The target is a bacterial DUF951 domain-containing protein.

Target sequence: MPKPPLDIRVGDIVQMRKPHPCGGDTWEVVRIGAEIGIRCQTCKRKVLLLRSDFERRVKRIVERASLSGDHPSGG

Starting antibody Fv, with each chain numbered sequentially: VH: QVQLQQSGAELMNPGASVKISCKSTGYTKTYSPMEWVKQRPGHGLEWMGEIILGNRKTNHNEKFKGKAIFTADASSNTAYMELSSLTSEDSAVYYCARGTRRLTYVMIYWGQGTLVTVSA VL: DVLMTQTPLSLPVSLGDQASISCRSSQTLEWDEENIDLEWYLQKPGQSPKLLIYKASNRYSGVPDRVSGSGSGTDFTLKISRVEAEDLGVYYCFQTEHPQFTFGGGTKLEIK

Structure prediction before any mutation:
């Protein structure tokens, strides 16, 4: 009974269950694939996690990326 | 459409403080930072730092710690930068700029610039 | 801090020429090949800067295909295949891979 993968998108802001050692706990998703790339919004350091590790560690999605296309535009 | 509207030009005495505003319209993402950029006449661009409107967390270029204070009012989608103890080296055009969620630190939207002139 | 060195400082051209602008960083800007946090901006006289290229090689919407970015690691290039009047101004590279975000010193593209 496989679980569906977490619906995660580049540009999503996530809260992780434990803060980064710098004290920040929100991260921007910067890469999607077998590994999930996240960037701490406080210290801006990037971390690459296996998708399974990411899904275990994510607490919630704080804010979704825009659905208006692949290139950023207004509103 | 997205617009960043900055407050008008300022003529200031040395030692004074000035507060510049940057209001976003057409922009709904609160966890995207507002970047601040300085340009002295005849000089290049300098990144000063940023504020995330949604949680008001800031990051500074070390050069501007103690010179610039970033604040924000998320309900009005407005960021502010206050410059203190003004000197002639603070005479510059100051820009605000923002990206999108997918291109967070890429400065896609720019304000028109605010000229600060510090008189002798 | 990451030092961003642009060359040349000034690039005089005739309209229709090819132009090439170099940007070199003191540290690698690659996290991986698709995540090279290097941008190019153009500032025309009296205007705010505008984005041309993001992630080293991607043209932003509305940027003509005669403008291209390339490079990896520490060495990056912006090329204009046929310079037009609308291309004149100052070009800046900008890095956001390392936390103290830094601009290059700028390259002025101007008519001979």
């Amino acid at each position: 009974m496989p679980k569906p993968p977490l619906d995660i998108r580049v540009g999503d802001i996530v809260q992780m269950r434990k803060p980064h050692p710098c004290g920040g706990d929100t991260w921007e998703v910067v890469r999607i694939g077998a590994e999930i790339g996240i960037r701490c919004q406080t210290c801006k350091r990037k971390v690459l996690l296996l998708r399974s590790d990411f899904e275990r560690r994510v607490k919630r999605i704080v804010e979704r990326a825009s659905l208006s296309g692949d290139h950023p535009s207004g509103g | 459409q997205v617009q960043l509207q900055q407050s008008g030009a300022e003529l200031m005495n040395p030692g004074a403080s000035v507060k510049i505003s940057c209001k976003s319209t057409g922009y709904t993402k609160t966890y995207s930072p507002m970047e601040w950029v300085k340009q002295r006449p005849g000089h290049g661009l300098e990144w000063m730092g940023e504020i995330i409107l949604g949680n008001r967390k800031t990051n500074h270029n070390e050069k501007f710690k103690g010179k610039a204070i970033f604040t924000a009012d998320a309900s009005s989608n407005t960021a502010y930068m206050e410059l203190s103890s003004l000197t002639s080296e603070d005479s510059a055009v100051y820009y605000c700029a923002r990206g999108t969620r997918r291109l967070t630190y890429v400065m896609i939207y720019w304000g028109q610039g605010t000229l600060v002139t510090v008189s002798a | 801090d990451v030092l961003m060195t642009q060359t040349p400082l000034s690039l005089p051209v005739s309209l229709g020429d090819q132009a090439s602008i170099s940007c070199r960083s003191s540290q690698t800007l690659e996290w991986d090949e698709e995540n090279i946090d290097l941008e190019w901006y153009l500032q025309k006289p009296g205007q705010s800067p505008k984005l041309l290229i993001y992630k080293a090689s991607n043209r932003y919407s509305g940027v003509p295909d005669r403008v291209s970015g390339s490079g990896s690691g520490t060495d990056f290039t912006l090329k204009i295949s046929r310079v037009e009047a609308e291309d004149l101004g100052v070009y800046y590279c900008f890095q956001t891979e390392h936390p103290q975000f830094t601009f290059g010193g700028g390259t002025k593209l101007e008519i001979k």

All structures and binding effects described here were predicted by computation, and none was measured in a laboratory.

## Design 1: light 101

Tyrosine in place of light Phe101 was predicted to impair binding severely. The phenylalanine, in CDR-L3, lay against target Lys44, whereas the mutant could not be placed reliably on the target. Tyrosine adds only a hydroxyl, so the site may have little room for a polar tip. The starting antibody remained the working design.

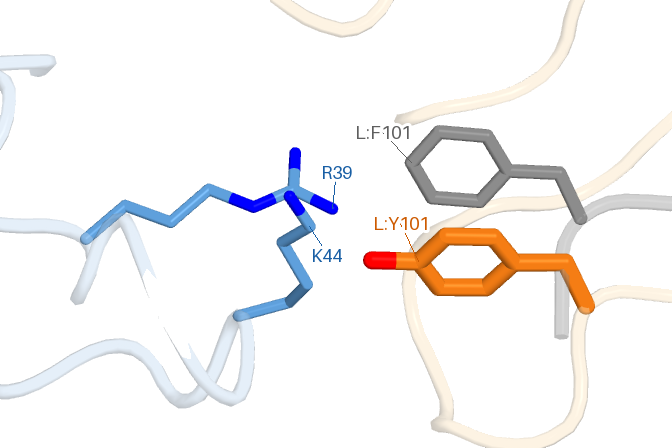
Tyrosine in place of light Phe101 near target Arg39 and Lys44, with the old side chain gray, the new one orange and the target's residues blue. The close-ups each come from a single predicted structure, whose polar contacts are dashed; the description keeps to bonds found in a majority of the models.

## Design 2: heavy 109

With lysine in place of heavy Tyr109, predicted affinity decreased sharply, and the mutation was dropped. This CDR-H3 tyrosine had only grazed target Ser73 and Gly74, and the lysine version gave no dependable model of the complex. Such marginal contacts do not explain the loss; the ring may have supported the antibody's own structure.

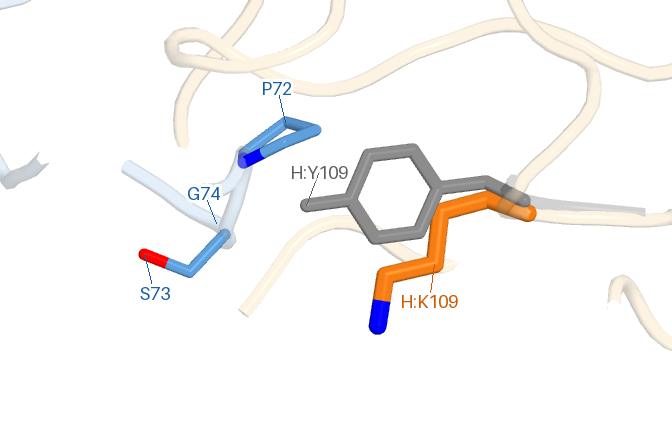
Lysine in place of heavy Tyr109, laid onto the earlier design's pose, with target Pro72, Ser73 and Gly74.

## Design 3: heavy 31 and 100

Phenylalanine in place of heavy Tyr31, together with aspartate in place of heavy Thr100, was predicted to be harmless but no improvement. In CDR-H1, the phenylalanine rested on target Ile13, Val62 and Glu63 as the tyrosine had, and kept the backbone hydrogen bonds to target Gln41 and Glu63. In CDR-H3, the threonine had no consistent partner, and the aspartate only brushed target His71 and Pro72. Neither mutation was kept.

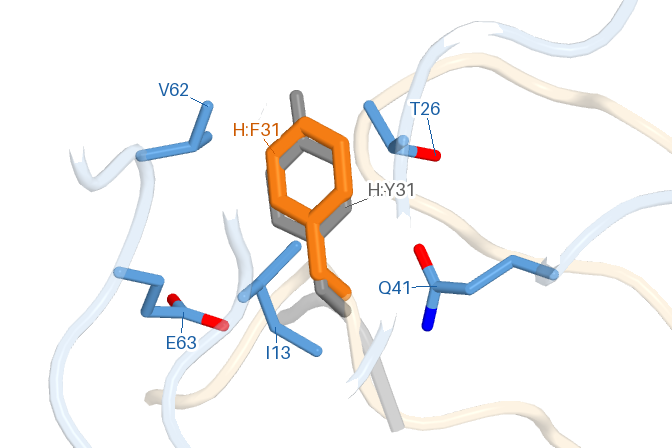
Phenylalanine in place of heavy Tyr31, with target Ile13, Thr26, Gln41, Val62 and Glu63.

## Design 4: heavy 29 and 31

Tyrosine in place of heavy Lys29 and lysine in place of heavy Tyr31 were strongly disfavored by the calculation, and both were discarded. Heavy Lys29 had hydrogen-bonded to the backbone of target Arg64, while the ring at heavy 31 covered target Ile13 and Val62. The mutant's position on the target was uncertain. A charge on that nonpolar patch could be costly, as could losing the hydrogen bond, but the pairing left the cause open.

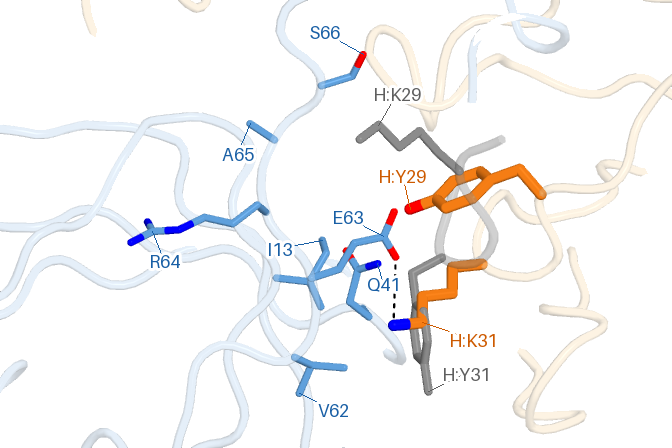
Tyrosine in place of heavy Lys29 and lysine in place of heavy Tyr31, with target Ile13, Val62, Glu63 and Arg64.

## Design 5: heavy 100

Isoleucine in place of heavy Thr100 was predicted to improve binding. Where threonine had made no lasting contact, isoleucine settled against target Asp70 and His71. Its larger, nonpolar side chain probably covered this loop better than threonine or the aspartate tried earlier. Elsewhere, heavy Asn59 gained contact with target Thr42, and heavy Thr104 stopped packing against target Glu28. This became the working design.

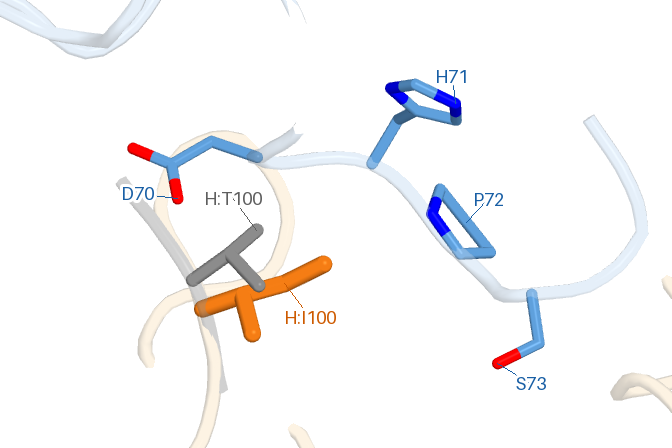
Isoleucine in place of heavy Thr100, with target Asp70, His71, Pro72 and Ser73.

## Design 6: heavy 31

Phenylalanine in place of heavy Tyr31, now as a single mutation, left predicted affinity essentially unchanged. The ring still met target Ile13, Val62 and Glu63, and the backbone hydrogen bonds held. Contact with target Thr26 lapsed, as did that between heavy Arg102 and target Asp70, without evident cost. The hydroxyl therefore seemed dispensable, but with nothing gained the tyrosine stayed.

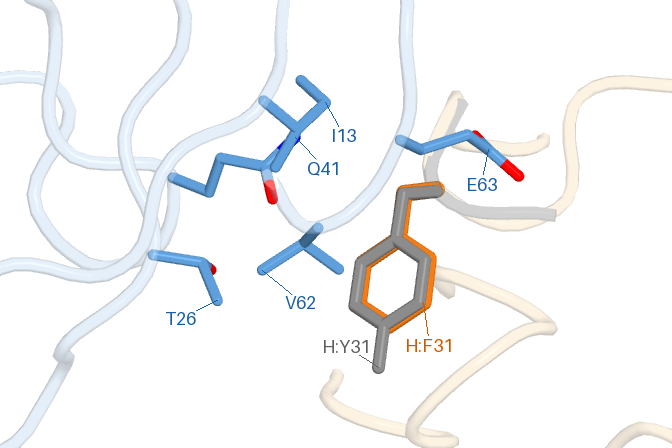
Phenylalanine in place of heavy Tyr31, shown among target Ile13, Thr26, Gln41, Val62 and Glu63.

## Design 7: light 101

For tryptophan in place of light Phe101, the predicted effect was negative. The indole still lay against target Lys44, but heavy Tyr31 lost contact with target Thr26, and heavy Asn59 with target Thr42. The bigger ring may have nudged the neighboring heavy chain out of position. Along with the tyrosine result, this suggested a site suited to a plain phenyl ring, and phenylalanine was retained.

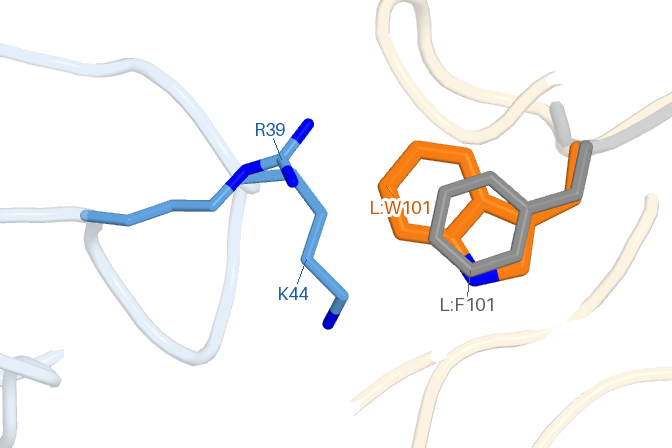
Tryptophan in place of light Phe101, with target Arg39 and Lys44.

## Design 8: heavy 105

Leucine in place of heavy Tyr105 was predicted to be very harmful and was not adopted. The CDR-H3 tyrosine had lain against both target Arg39 and Lys44, but leucine reached only the arginine. An aromatic face suits such long, positively charged side chains, which probably explained why leucine was a poor substitute. Heavy Asn59 also let go of target Gln41 and Thr42, and heavy Arg101 lost its hydrogen bond to the backbone of target Gly11, although heavy Thr104 regained its packing against target Glu28.

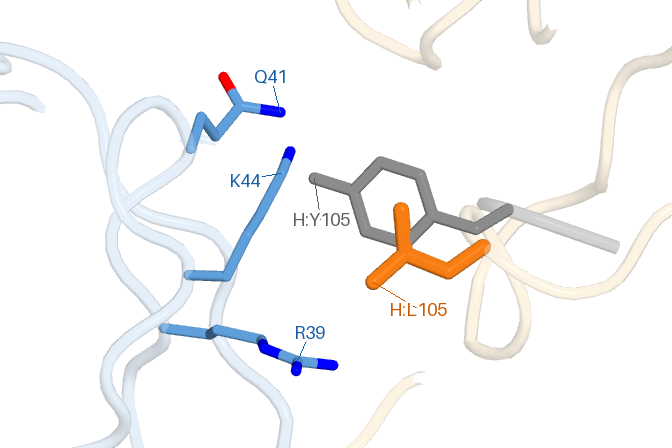
Leucine in place of heavy Tyr105, with target Arg39, Gln41 and Lys44.

## Design 9: heavy 50 and 102

The combination of tyrosine in place of heavy Glu50 and tryptophan in place of heavy Arg102 greatly decreased predicted affinity. The CDR-H2 glutamate had formed a salt bridge with target Lys44. Tyrosine touched that lysine and hydrogen-bonded to the backbone of target Gln41, but offered no countercharge. In CDR-H3, the arginine had rested on target Val10 and Asp70, whereas tryptophan only skimmed target Val10 and Glu28. Heavy Asn59 lost its hold on target Gln41 and Thr42 as well. Either mutation could have been responsible, and neither was kept.

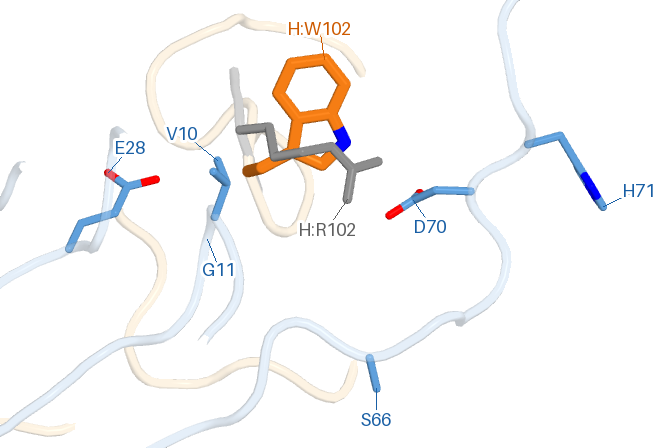
Tryptophan in place of heavy Arg102, with target Val10, Glu28 and Asp70.

## Design 10: light 96 and 99

Serine in place of light Thr96, with lysine in place of light Pro99, was favored by the calculation. Both positions belong to CDR-L3. The serine preserved the threonine's backbone hydrogen bond to target Arg39. The proline had contacted target Lys44, and the lysine extended that contact to target Cys43, while heavy Arg102 slipped away from target Asp70. The lysine's longer reach or a more flexible loop may have helped, though neither mutation was tested alone. Both entered the working design.

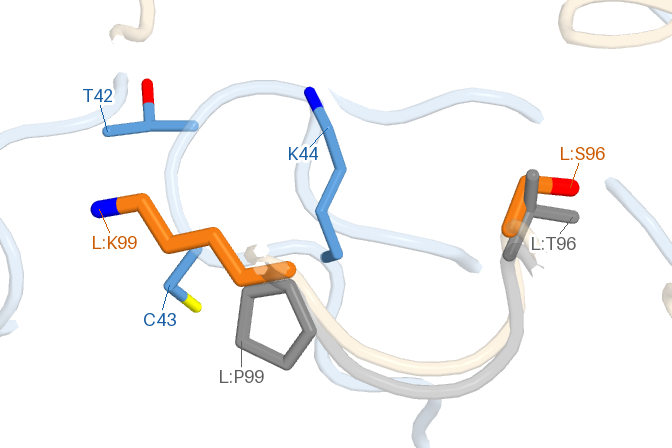
Serine in place of light Thr96 and lysine in place of light Pro99, with target Thr42, Cys43 and Lys44.

## Design 11: heavy 29

Leucine in place of heavy Lys29 had a large negative predicted effect. The lysine had run along target Glu63 and hydrogen-bonded to the backbone of target Arg64. Leucine, shorter and without an amino group, scarcely reached the glutamate. Heavy Thr30 also lost a hydrogen bond to target Glu63, and contacts with target Thr26 and Thr42 fell away. The lysine appeared to anchor CDR-H1, and it was left in place.

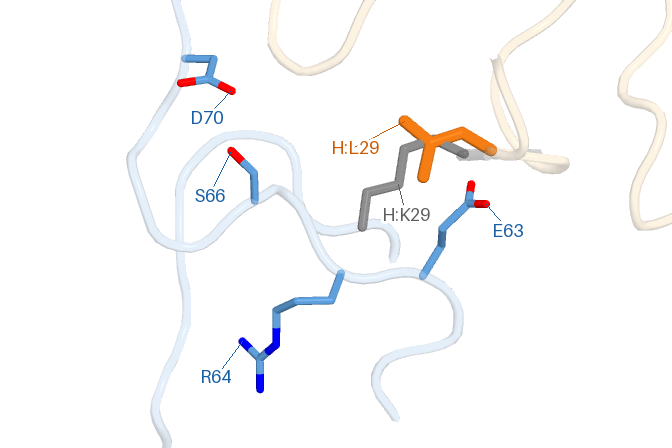
Leucine in place of heavy Lys29, with target Glu63, Arg64, Ser66 and Asp70.

## Design 12: heavy 31

Phenylalanine in place of heavy Tyr31, on the updated working design, had a neutral predicted effect. It reproduced the tyrosine's contacts with target Ile13, Thr26, Val62 and Glu63, along with the backbone hydrogen bonds. Once more the ring seemed to matter more than its hydroxyl, and the working design was unchanged.

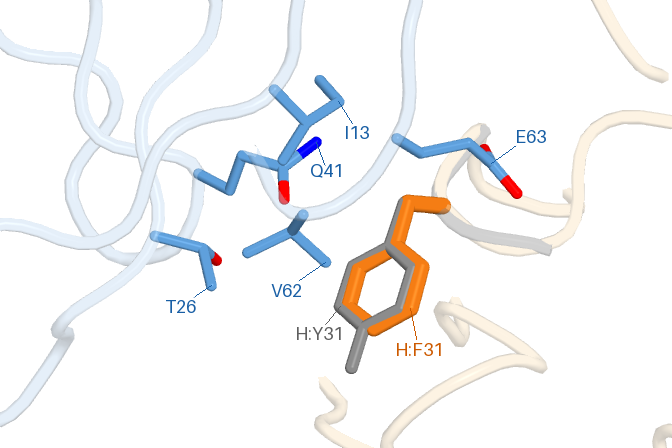
Target Ile13, Thr26, Gln41, Val62 and Glu63 around phenylalanine in place of heavy Tyr31.

## Design 13: heavy 29 and light 96

Leucine in place of heavy Lys29, paired with threonine in place of light Ser96, was predicted to impair binding badly. The lysine had engaged target Glu63 and Arg64, and the serine's backbone had bonded to target Arg39, but no trustworthy arrangement emerged for the mutant. Leucine alone had already been costly, so it was the likelier cause. The pair was set aside.

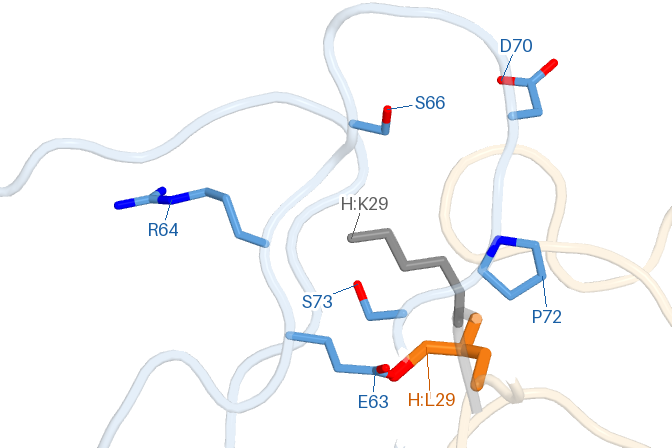
Leucine in place of heavy Lys29, near target Glu63, Arg64 and Ser66.

## Design 14: heavy 50

Predicted affinity decreased steeply with tryptophan in place of heavy Glu50. The salt bridge to target Lys44 gave way to packing against target Gln41 and Thr42. New hydrogen bonds joined heavy Asn55, Lys57 and Tyr105 to target Asp25, Gly23 and Gln41, respectively, but heavy Lys29 and Asn59 lost theirs. As with tyrosine here, fresh contacts apparently could not make up for removing the lysine's charged partner and crowding the site. The glutamate stayed.

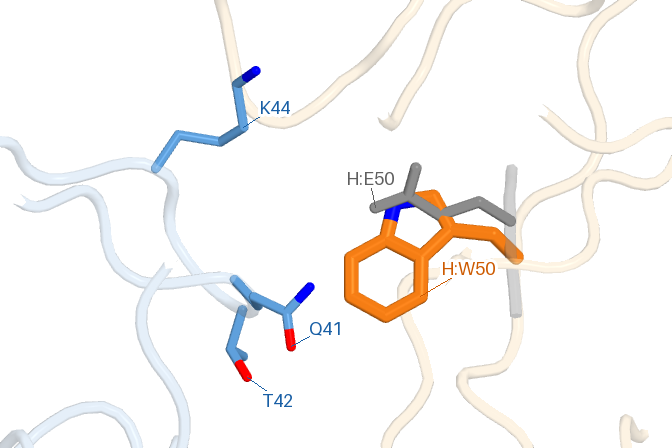
Tryptophan in place of heavy Glu50, with target Gln41, Thr42 and Lys44.

## Design 15: heavy 29 and light 56

Leucine in place of heavy Lys29 and glycine in place of light Ala56 were together predicted to be very harmful. The alanine, in CDR-L2, had no regular contact with the target, whereas the lysine had held target Glu63 and Arg64. The mutant's binding mode was unresolved. Losing the lysine could account for the result, leaving the glycine's own effect unknown, and neither mutation was carried forward.

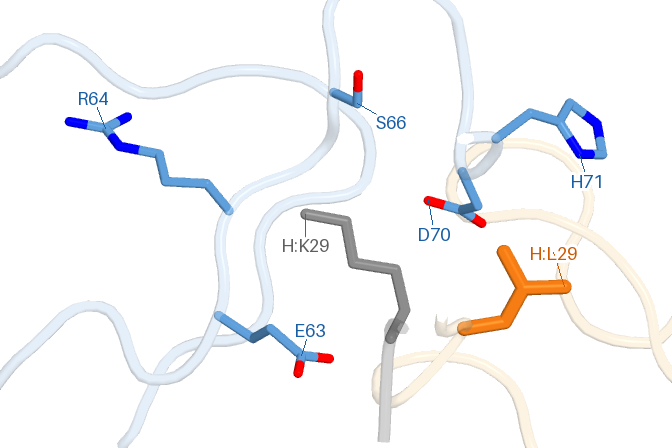
Leucine in place of heavy Lys29, laid onto the earlier design's pose, with target Glu63, Arg64 and Ser66.

## Design 16: heavy 28

Arginine in place of heavy Thr28 was disfavored by the calculation and was not kept. Both side chains sat at the fringe of CDR-H1, hardly touching target Glu63, so the added charge found no salt bridge. Farther off, heavy Ile100 lost contact with target Asp70, and light Trp31 with target Arg31. The local contacts did not explain the decline.

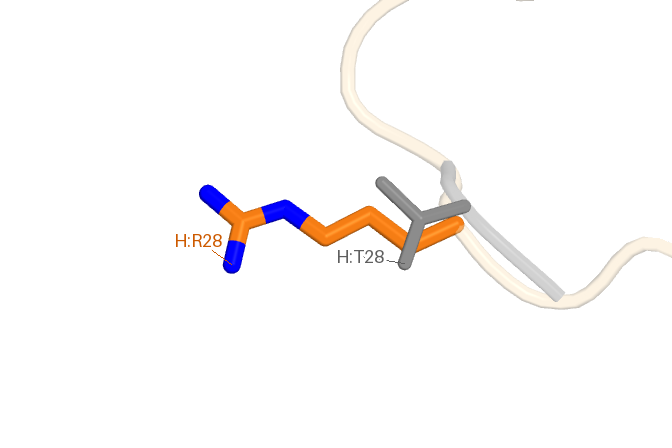
Arginine in place of heavy Thr28, with no target residue close enough to be drawn.

## Design 17: heavy 32 and light 96

Threonine in place of both heavy Ser32 and light Ser96 made no appreciable difference to predicted affinity. Heavy 32, in CDR-H1, remained only marginally in contact with target Glu63, and light 96 kept its backbone hydrogen bond to target Arg39. Heavy Arg101 lost its salt bridge and other contacts with target Glu63, at little apparent cost. The result hinted that lysine at light 99 had supplied the gain in design 10, though the heavy mutation blurred that comparison. Both serines stayed.

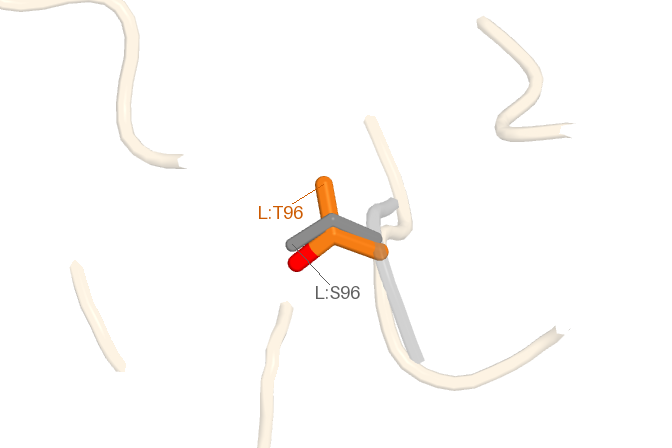
Threonine in place of light Ser96, with no target residue near enough to be drawn.

## The resulting antibody

Design 10 was the best overall, carrying isoleucine in place of heavy Thr100, serine in place of light Thr96 and lysine in place of light Pro99. It was predicted to bind far better than the starting antibody, with moderate confidence in the modelled interface.

Final sequence: VH: QVQLQQSGAELMNPGASVKISCKSTGYTKTYSPMEWVKQRPGHGLEWMGEIILGNRKTNHNEKFKGKAIFTADASSNTAYMELSSLTSEDSAVYYCARGIRRLTYVMIYWGQGTLVTVSA VL: DVLMTQTPLSLPVSLGDQASISCRSSQTLEWDEENIDLEWYLQKPGQSPKLLIYKASNRYSGVPDRVSGSGSGTDFTLKISRVEAEDLGVYYCFQSEHKQFTFGGGTKLEIK

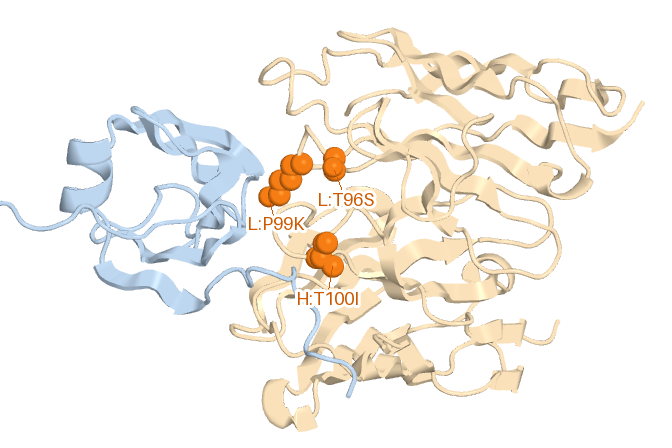
The whole final complex, with the target pale blue, the antibody pale orange and the side chains that differ from the start as orange spheres.

## What the target wants

Around target Arg39, Lys44 and Lys46, the predictions favored acidic partners and well-fitted aromatic rings: glutamate at heavy 50, tyrosine at heavy 105 and phenylalanine at light 101. Light Asp32, Asp37 and Glu97 supplied further salt bridges to the basic surface, and light Trp31 covered target Val30 and Leu48, though these were never varied. Lysine at light 99 was favored alongside serine at light 96, where threonine also seemed acceptable.

Around target Glu63 and Arg64, the calculations preferred lysine at heavy 29, with either tyrosine or phenylalanine at heavy 31 over target Ile13 and Val62. Heavy Thr30 and Arg101, also unvaried, completed that patch. Isoleucine at heavy 100 was favored against the target loop bearing Asp70.

The predictions argued against trading heavy Lys29 for leucine, heavy Glu50 for a bulky aromatic or heavy Tyr105 for leucine, and against enlarging light Phe101. They also disfavored arginine at heavy 28 and lysine at heavy 109, even though those positions scarcely met the target.